# Substitutions in a nanobody against an Imm1 family immunity protein

The target is an Imm1 family immunity protein from an uncultured Jatrophihabitans species. Its site consists of beta strands and adjoining loops that present acidic, polar and hydrophobic residues.

Target sequence: MTDVTMTWDGDDGEVVNPPVEELVRRIRALDGQRLTIVTLQSETGYFAVGGSAFDGLVVYADLGDGDFWSVLSPVTSSTRTVTVVAGGQPGDYEERLVTTAEVAVSAATQFLASGTLSGDAEWIKS

The binder is a nanobody of 123 residues, numbered sequentially along the chain rather than by an antibody scheme.

Starting sequence: QVQLVESGGGLVQAGGSLRLSCAASGATRGVDVMTWFRQAPGKEREFVAAVDYFGISTTYLPSVKGRFTISRDNAKNTVYLQMSSLKPEDTAVYYCGGARYFRGEGEEDYDYWGQGTQVTVSS

The two are predicted to dock like this:
């Protein structure tokens, strides 16, 4: 039995073993201002979605072995940077690391269910 | 519960460099923001820098921006503060802190603290 805790900023809330529909709702509510990050944390892993569901999201995973994985954009390979606010802090992210809400939701749902990286997304080791 | 232990402080001449380390242990998975503060004698703790879990999003005190770099190595559960072009006014006890998310630059915005490491910059 492996618990997964979802956390988010704004009101600093958390839910253990969240329903999928709540995970989806919170990712889609990310606005890059008041609500800027949703995380999933397990005994061995950490998964985060940060930014704005409208303007672009960054998706990262740490599977507990010291490697970071990032979702690649399905639409651009540009290495120009854009500012994304995740976890309350602005960061300069290459555009190729900034993805859509649809990709982020799919990846987060897979991680919630199995603790694994979604095969439907392309991942790069950071 | 999270424990933070700083190291790397010392005496250095103005213009010099030091790298501070903060080793985190315990239930560190939920500590998404790590920070450095400093406290000079007779002053309140002052925010210096913060870094997110991914090592990408950073915030700096304006007077240290460009001279100090905060970074994070999650494989070692360690955060660093690389300090260069040090000035006598950087003399302080440097404290490592942590929180779930970046809530601000105040001491009250952080939940965990180390015991501090002394940095002394001589002219």
């Amino acid at each position: 039995m492996t618990d997964v805790t979802m956390t988010w900023d704004g009101d600093d809330g958390e839910v253990v073993n969240p329903p999928v529909e709540e995970l989806v709702r919170r990712i889609r509510a990310l606005d890059g201002q008041r609500l800027t990050i949703v995380t999933l944390q397990s005994e061995t892993g950490y998964f985060a979605v940060g930014g704005s569901a409208f303007d672009g999201l960054v998706v990262y995973a740490d599977l507990g072995d010291g490697d970071f994985w990032s979702v690649l954009s399905p639409v651009t390979s540009s290495t120009r940077t854009v500012t994304v606010v995740a976890g309350g802090q602005p960061g300069d992210y290459e555009e190729r690391l900034v993805t859509t809400a649809e990709v982020a939701v799919s990846a987060a749902t897979q991680f919630l269910a199995s603790g694994t990286l979604s095969g439907d997304a392309e991942w790069i080791k950071s | 519960q999270v424990q933070l232990v700083e190291s790397g402080g010392g005496l250095v001449q103005a213009g010099g460099s030091l790298r501070l380390s903060c080793a985190a242990s315990g239930a560190t998975r939920g500590v998404d923001v790590m920070t450095w503060f400093r406290q000079a004698p007779g002053k309140e703790r002052e925010f210096v820098a913060a870094v997110d879990y991914f090592g990408i999003s950073t915030t700096y005190l304006p007077s240290v921006k460009g001279r100090f770099t905060i970074s994070r190595d999650n494989a070692k559960n360690t955060v660093y503060l690389q300090m260069s072009s040090l000035k006598p006014e950087d003399t302080a006890v440097y404290y490592c802190g942590g929180a779930r998310y970046f809530r601000g630059e105040g001491e009250e915005d952080y939940d965990y603290w180390g015991q501090g490491t002394q940095v002394t910059v001589s002219s």

All structures and outcomes here come from computation, and none has been measured.

At the start, the binder's first recognition loop, CDR1, touches target Tyr46. CDR2 lies against target Tyr46, Tyr60, Phe68, Gln89 and Tyr93, while CDR3 reaches target Asp12, Glu14 and the stretch from Gly87 to Gln89. Each candidate is made from and compared with the best design so far, called the parent, and its substitutions carry forward only if it improves on that parent.

## Arginine 100 to glycine

Should the binder carry the substitution arginine 100 to glycine, its affinity is predicted to fall. In the parent, this CDR3 arginine rests against target Thr7 and forms a salt bridge, a pairing of opposite charges, with target Glu14. Glycine has no side chain for either job, which may explain the decline, although the candidate cannot be placed reliably on the target.

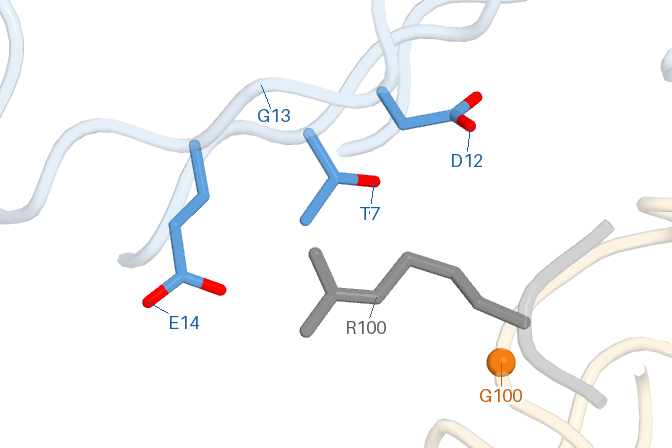
Arginine 100 to glycine, with the old side chain in gray, the new residue in orange and target Thr7, Asp12 and Glu14 in blue. Throughout, dashed lines are the polar contacts of just the one model drawn; a bond that most other predictions lack is treated as absent in the text.

## Arginine 100 to asparagine and phenylalanine 102 to glutamine

When it comes to arginine 100 to asparagine with phenylalanine 102 to glutamine, predicted binding gets much worse. The parent's Phe102, also in CDR3, lies against target Gly88 and Gln89 and shares a backbone hydrogen bond with target Gly87. Losing the charge at binder position 100 is a plausible cause, but the substitutions come together and their new contacts are uncertain.

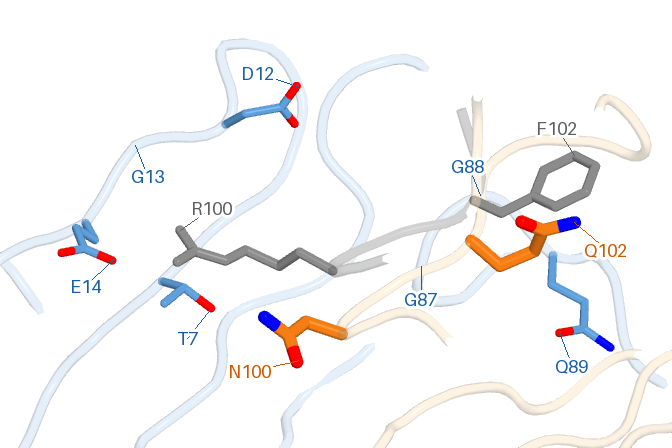
Arginine 100 to asparagine and phenylalanine 102 to glutamine, with target Glu14, Gly87 and Gln89.

## Phenylalanine 102 to leucine

A change is made to the binder: phenylalanine 102 to leucine. The predicted outcome for binding is a decline. Leucine remains hydrophobic, but its branched shape may fit target Gly88 and Gln89 less well than a flat ring. There is no dependable model of the complex to confirm this.

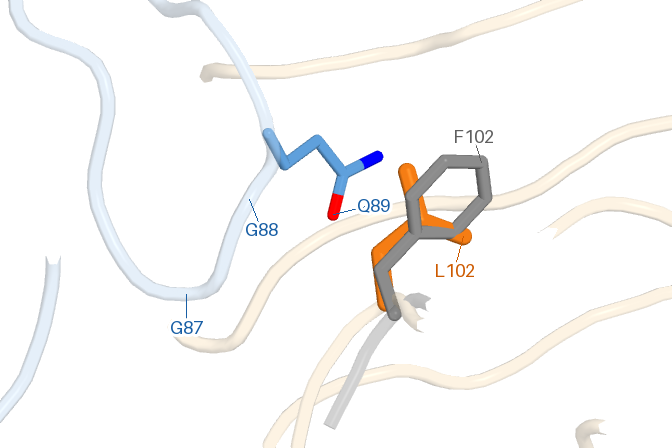
Phenylalanine 102 to leucine, with target Gly87, Gly88 and Gln89.

## Arginine 100 to lysine and phenylalanine 102 to glutamine

Should the binder carry arginine 100 to lysine and phenylalanine 102 to glutamine, its affinity is expected to fall. Lysine preserves the contact with target Thr7 and the salt bridge to Glu14. Glutamine keeps the backbone bond to target Gly87 and still touches Gln89, but leaves Gly88. Binder Thr59 also loses its hydrogen bond to target Gln89.

The decline is milder than when asparagine accompanies the same glutamine, suggesting that a long, positive side chain helps at position 100.

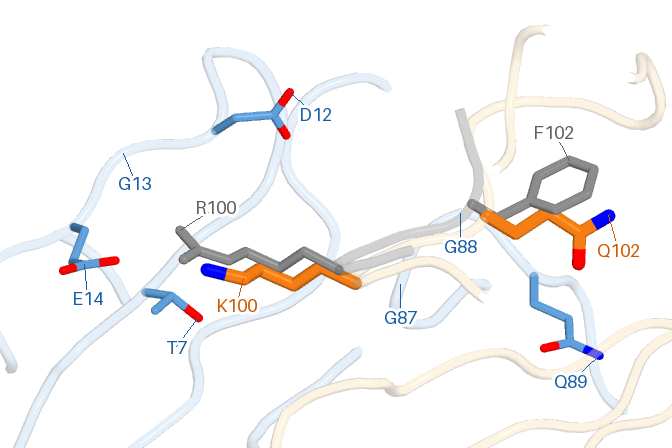
Arginine 100 to lysine and phenylalanine 102 to glutamine, with target Thr7, Glu14 and Gln89.

## Arginine 103 to tyrosine

Now, when it comes to arginine 103 to tyrosine, modelled binding gets much worse. The parent's Arg103, in CDR3, makes a salt bridge with target Asp12. A neutral ring cannot replace that attraction, a likely cost, though how this candidate would sit is unresolved.

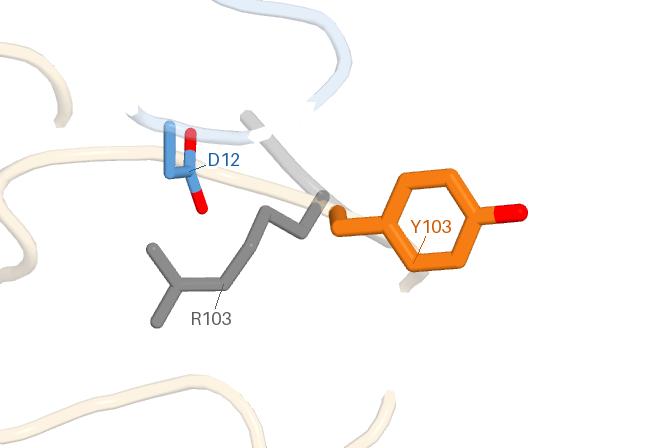
Arginine 103 to tyrosine, superimposed on the parent's pose, with target Asp12.

## Serine 57 to phenylalanine

The binder receives serine 57 to phenylalanine in CDR2. The computed outcome is a decline in binding. Serine hydrogen bonds to target Tyr93 and to the backbone of target Gln89. Phenylalanine gives up those side-chain bonds, keeps a bond from its own backbone to Gln89, and presses against target Ala86, Gln89 and Tyr93. The added packing apparently does not compensate for placing a bulky group here.

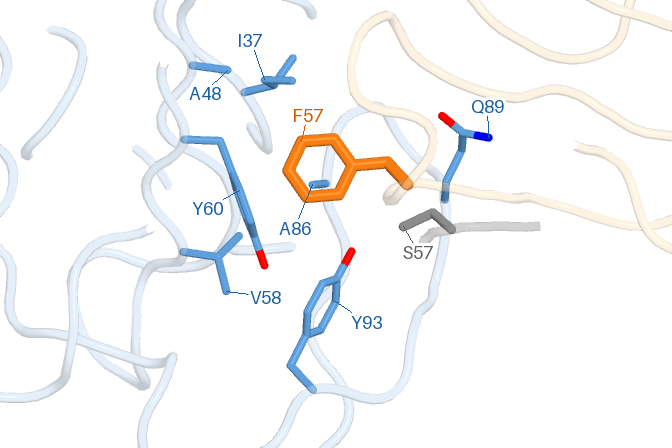
Serine 57 to phenylalanine, with target Ala86, Gln89 and Tyr93.

## Aspartate 32 to phenylalanine

Should the binder carry aspartate 32 to phenylalanine, its affinity is predicted to rise. This CDR1 aspartate touches target Tyr46 and hydrogen bonds to it. Phenylalanine loses the bond but keeps the contact, and extends to target Ile37 and Gly87. Burying a charge is costly, so a ring probably suits this largely nonpolar patch better. The candidate with Phe32 becomes the parent.

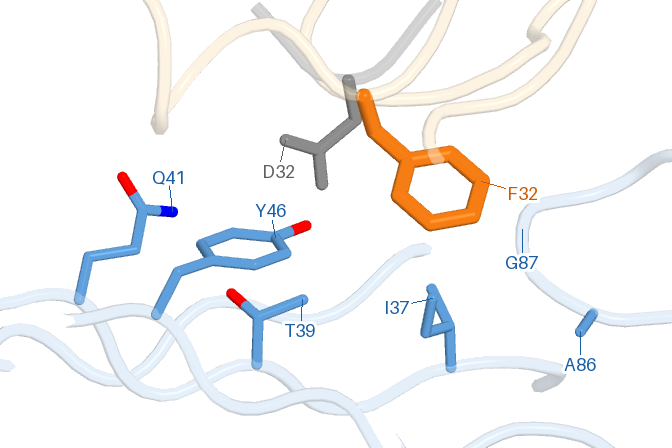
Aspartate 32 to phenylalanine, with target Ile37, Tyr46 and Gly87.

## Isoleucine 56 to phenylalanine

When it comes to isoleucine 56 to phenylalanine, predicted binding stays about where it was. Either side chain at this CDR2 position lies against target Tyr60 and Tyr93. The larger ring finds no new partner, and the parent keeps Ile56.

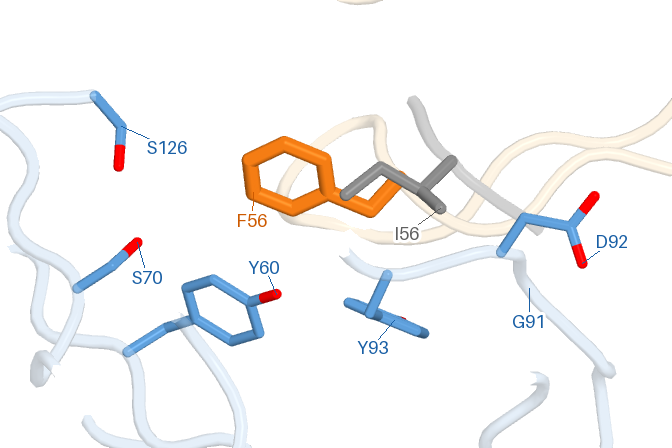
Isoleucine 56 to phenylalanine, with target Tyr60 and Tyr93.

## Tyrosine 101 to lysine

A change is made in CDR3: tyrosine 101 to lysine. The outcome is a large decline in predicted binding. In the current parent, the tyrosine nestles against target Thr7, Trp8, Asp9 and Ile37, hydrogen bonding to Thr7 and the Trp8 backbone. Lysine trades all this for contact and a salt bridge with target Asp12, and binder Phe102 loses its backbone bond to target Gly87. A complementary charge seems a poor exchange for a well-seated ring.

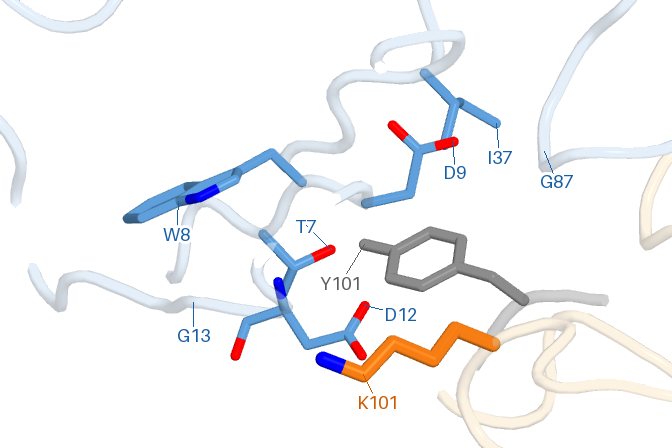
Tyrosine 101 to lysine, with target Thr7, Trp8, Asp12 and Ile37.

## Isoleucine 56 to leucine

Should the binder carry isoleucine 56 to leucine, its affinity is expected to hold roughly steady. Leucine keeps the contacts with target Tyr60 and Tyr93, while binder Arg29 slips away from target Thr44 at little apparent cost. Position 56 seems to accept several hydrophobic shapes, and the parent is unchanged.

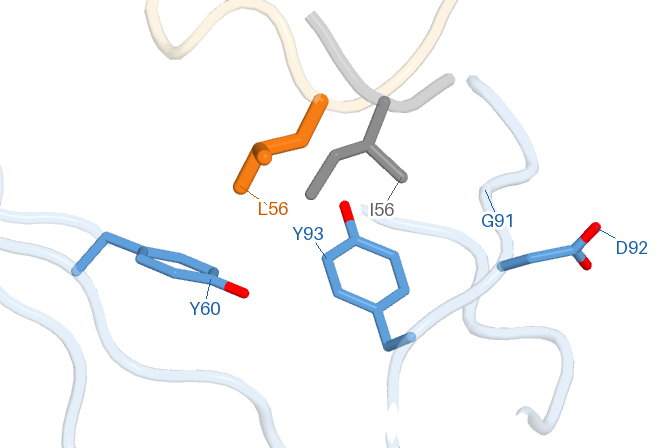
Isoleucine 56 to leucine, with target Tyr60 and Tyr93.

## Arginine 100 to tyrosine and phenylalanine 102 to threonine

With arginine 100 to tyrosine and phenylalanine 102 to threonine, modelled binding gets worse. The parent's arginine bonds to the backbone of target Asp12 and pairs with Glu14, whereas tyrosine finds no lasting partner. Threonine only grazes target Gly87 to Gln89, without the backbone bond.

Binder Phe32, Val33 and Asp52 gain contact with target Gln89, but binder Ser57 and Thr59 lose hydrogen bonds to it. The decline cannot be assigned to either substitution alone.

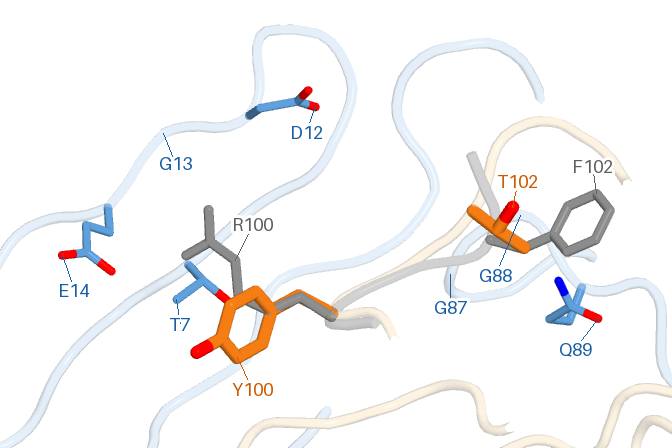
Arginine 100 to tyrosine and phenylalanine 102 to threonine, with target Asp12, Glu14, Gly87 and Gln89.

## Phenylalanine 54 to histidine and serine 57 to valine

Two changes are made in CDR2: phenylalanine 54 to histidine and serine 57 to valine. The predicted outcome is a steep decline in binding. The parent's Phe54 touches target Tyr60, and its Ser57 now hydrogen bonds to the target backbone at Gln89, Pro90 and Gly91. Histidine makes the ring more polar, and branched valine may crowd that backbone. Neither effect is isolated, and the candidate's placement is too uncertain to show new contacts.

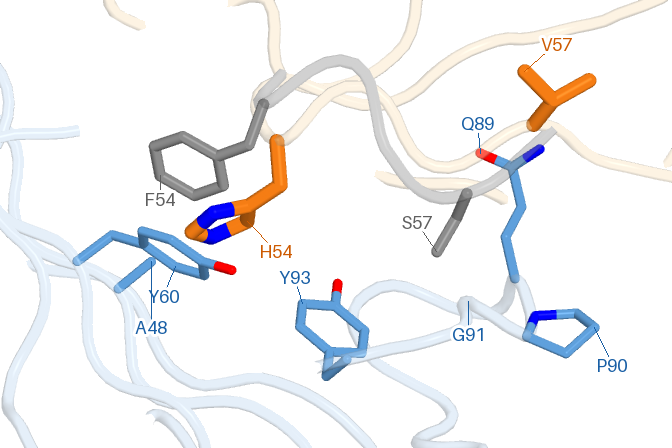
Phenylalanine 54 to histidine and serine 57 to valine, superimposed on the parent's pose, with target Tyr60, Gln89, Pro90 and Gly91.

## Phenylalanine 54 to serine

Should the binder carry phenylalanine 54 to serine, its computed affinity holds about steady. Serine still touches target Tyr60 and adds a hydrogen bond to target Tyr93. Meanwhile binder Arg29 loses its contact with target Tyr46 and its salt bridge to target Asp62, and binder Phe32 leaves target Gly87. Gains and losses may cancel, and the parent stays.

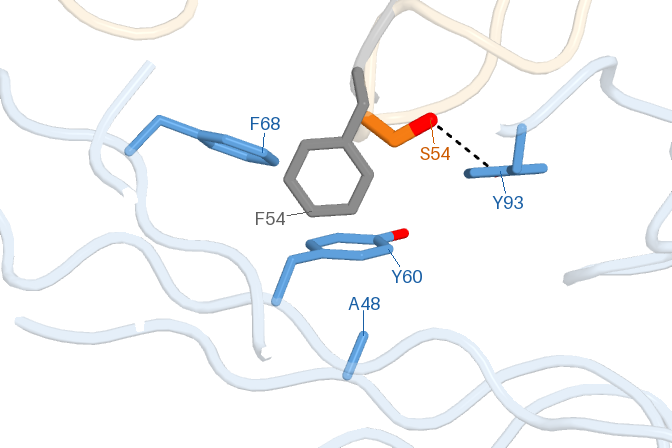
Phenylalanine 54 to serine, with target Tyr60 and Tyr93.

## Arginine 103 to isoleucine

Now, when it comes to arginine 103 to isoleucine, predicted binding gets worse. The salt bridge to target Asp12 disappears, and isoleucine makes no stable contact in its place. Together with the tyrosine result, this suggests that the position benefits from positive charge.

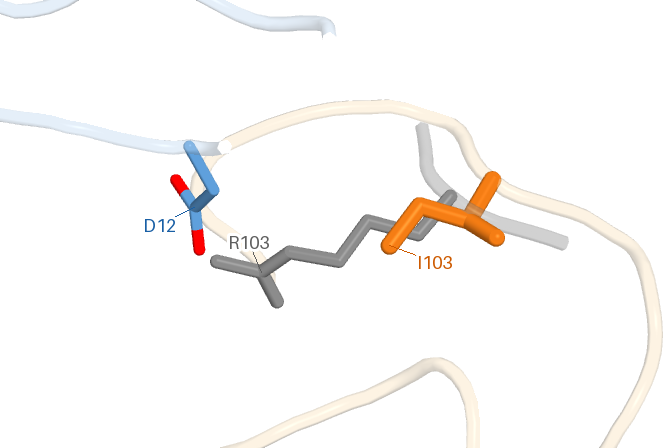
Arginine 103 to isoleucine, with target Asp12.

## Phenylalanine 54 to isoleucine

The binder receives phenylalanine 54 to isoleucine. The outcome for modelled binding is essentially no change. Isoleucine retains target Tyr60 and also reaches Phe68, while binder Arg29 loses contact with target Thr44. As with serine, the ring appears dispensable, though the parent keeps it.

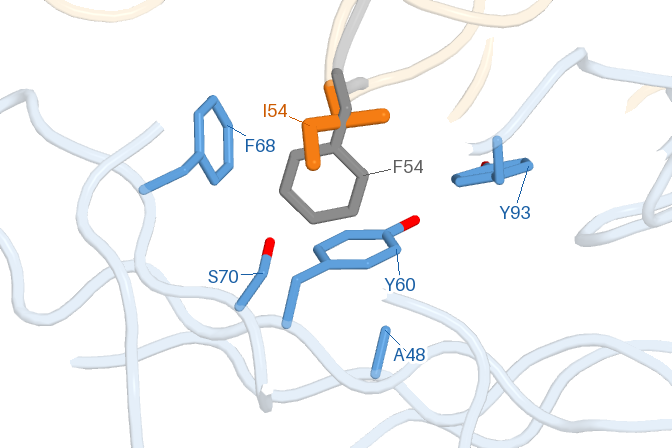
Phenylalanine 54 to isoleucine, with target Tyr60 and Phe68.

## Glycine 30 to arginine and serine 57 to glycine

Should the binder carry glycine 30 to arginine and serine 57 to glycine, its affinity is predicted to rise. In CDR1, Gly30 only brushes target Gln41, whereas arginine forms a salt bridge with target Glu14. Binder Gly57 gives up serine's bonds to the target backbone and bonds to target Gln89 through its own backbone. Binder Phe54 gains target Ala86 and Tyr93, and binder Ile56 gains target Asp92, although binder Tyr101 loses its bond to target Trp8.

The new charge pair, a closer fit of CDR2, or both could be responsible. Both substitutions pass into the new parent.

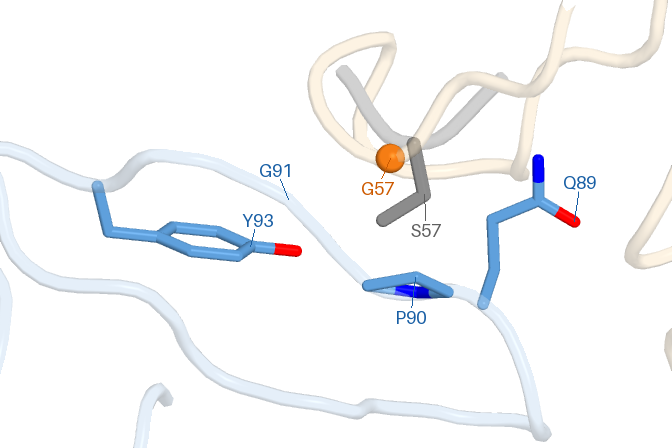
Serine 57 to glycine, with target Gln89, Pro90, Gly91 and Tyr93.

## Phenylalanine 102 to asparagine

When it comes to phenylalanine 102 to asparagine, predicted binding gets better. Asparagine preserves the backbone bond to target Gly87 and the contacts with Gly88 and Gln89, and adds a hydrogen bond to Gln89. Binder Asp52 gains a bond to target Tyr93, while binder Phe54 and Ile56 release target Ala86 and Asp92, respectively, and binder Gly57 loses its bond to target Gln89.

A short amide plausibly suits this polar edge, where leucine offers no side-chain hydrogen bond. Glutamine and threonine, seen only alongside substitutions at position 100, cannot be judged separately. This candidate becomes the parent.

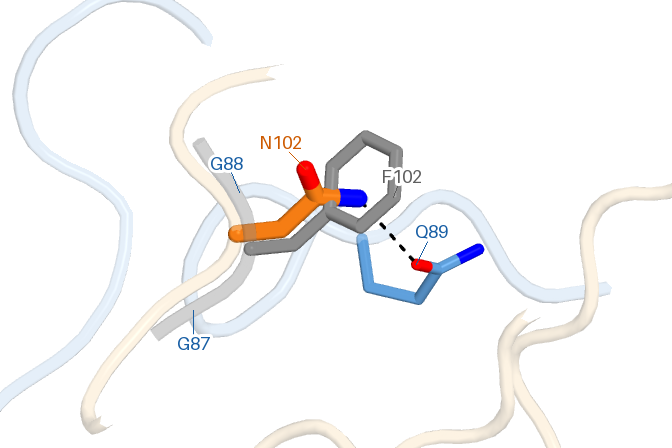
Phenylalanine 102 to asparagine, with target Gly87, Gly88 and Gln89.

## Glycine 104 to isoleucine and glutamate 108 to aspartate

Two changes are made in CDR3: glycine 104 to isoleucine and glutamate 108 to aspartate. The computed outcome is a large decline in binding. Neither position holds a contact with the target before or after. Binder Asn74, in the framework, loses a hydrogen bond to target Tyr60, but the contacts hardly explain so large an effect. An altered loop shape is one possibility.

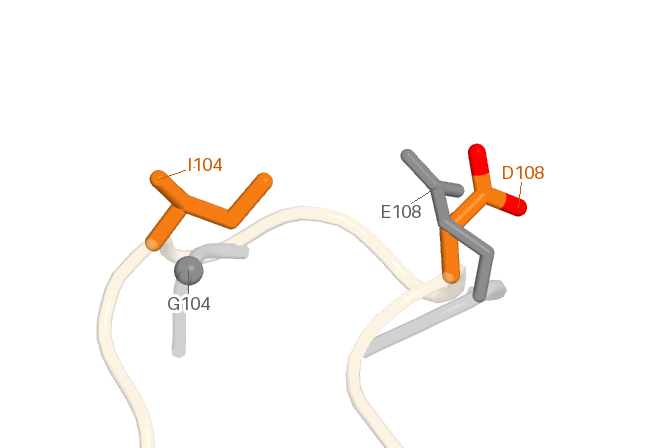
Glycine 104 to isoleucine and glutamate 108 to aspartate, with no target residue near enough to draw.

## The resulting design and what the target wants

The best design carries glycine 30 to arginine, aspartate 32 to phenylalanine, serine 57 to glycine and phenylalanine 102 to asparagine. It is predicted to bind far better than the start, and its interface is modelled with confidence.

Final sequence: QVQLVESGGGLVQAGGSLRLSCAASGATRRVFVMTWFRQAPGKEREFVAAVDYFGIGTTYLPSVKGRFTISRDNAKNTVYLQMSSLKPEDTAVYYCGGARYNRGEGEEDYDYWGQGTQVTVSS

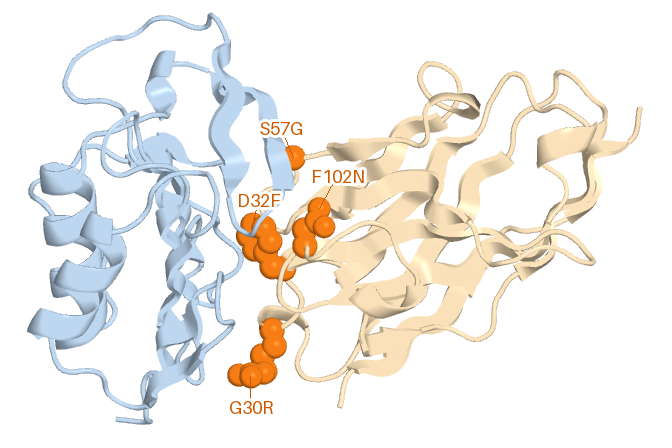
The whole final complex, with the target in pale blue, the binder in pale orange and side chains that differ from the start as orange spheres.

The predictions favor long, positive side chains facing the target's acids. In the final model, binder Arg100 pairs with target Asp12 and Glu14, binder Arg30 with Glu14, and binder Arg29 with target Asp62. Binder Arg103 also seems worth keeping, since both replacements fare worse, although its salt bridge is absent from that model.

They also favor aromatic rings around target Ile37, supplied by binder Phe32 and Tyr101, and a short amide at binder position 102 that bonds to target Gln89 while the backbone holds Gly87. In CDR2, binder Tyr53, Phe54 and Ile56 cover the target's tyrosines, with room for variation at 54 and 56, and binder Thr58 and Thr59 bond to target Pro90 and Gln89. Binder position 57 appears best kept small, although glycine's gain is seen only together with Arg30.

The predictions argue against removing the charge at binder position 100 or 103, exchanging Tyr101 for lysine, and placing leucine at 102 or bulk at 57. They also counsel care at binder positions 104 and 108, where a joint substitution is costly even without steady contact with the target.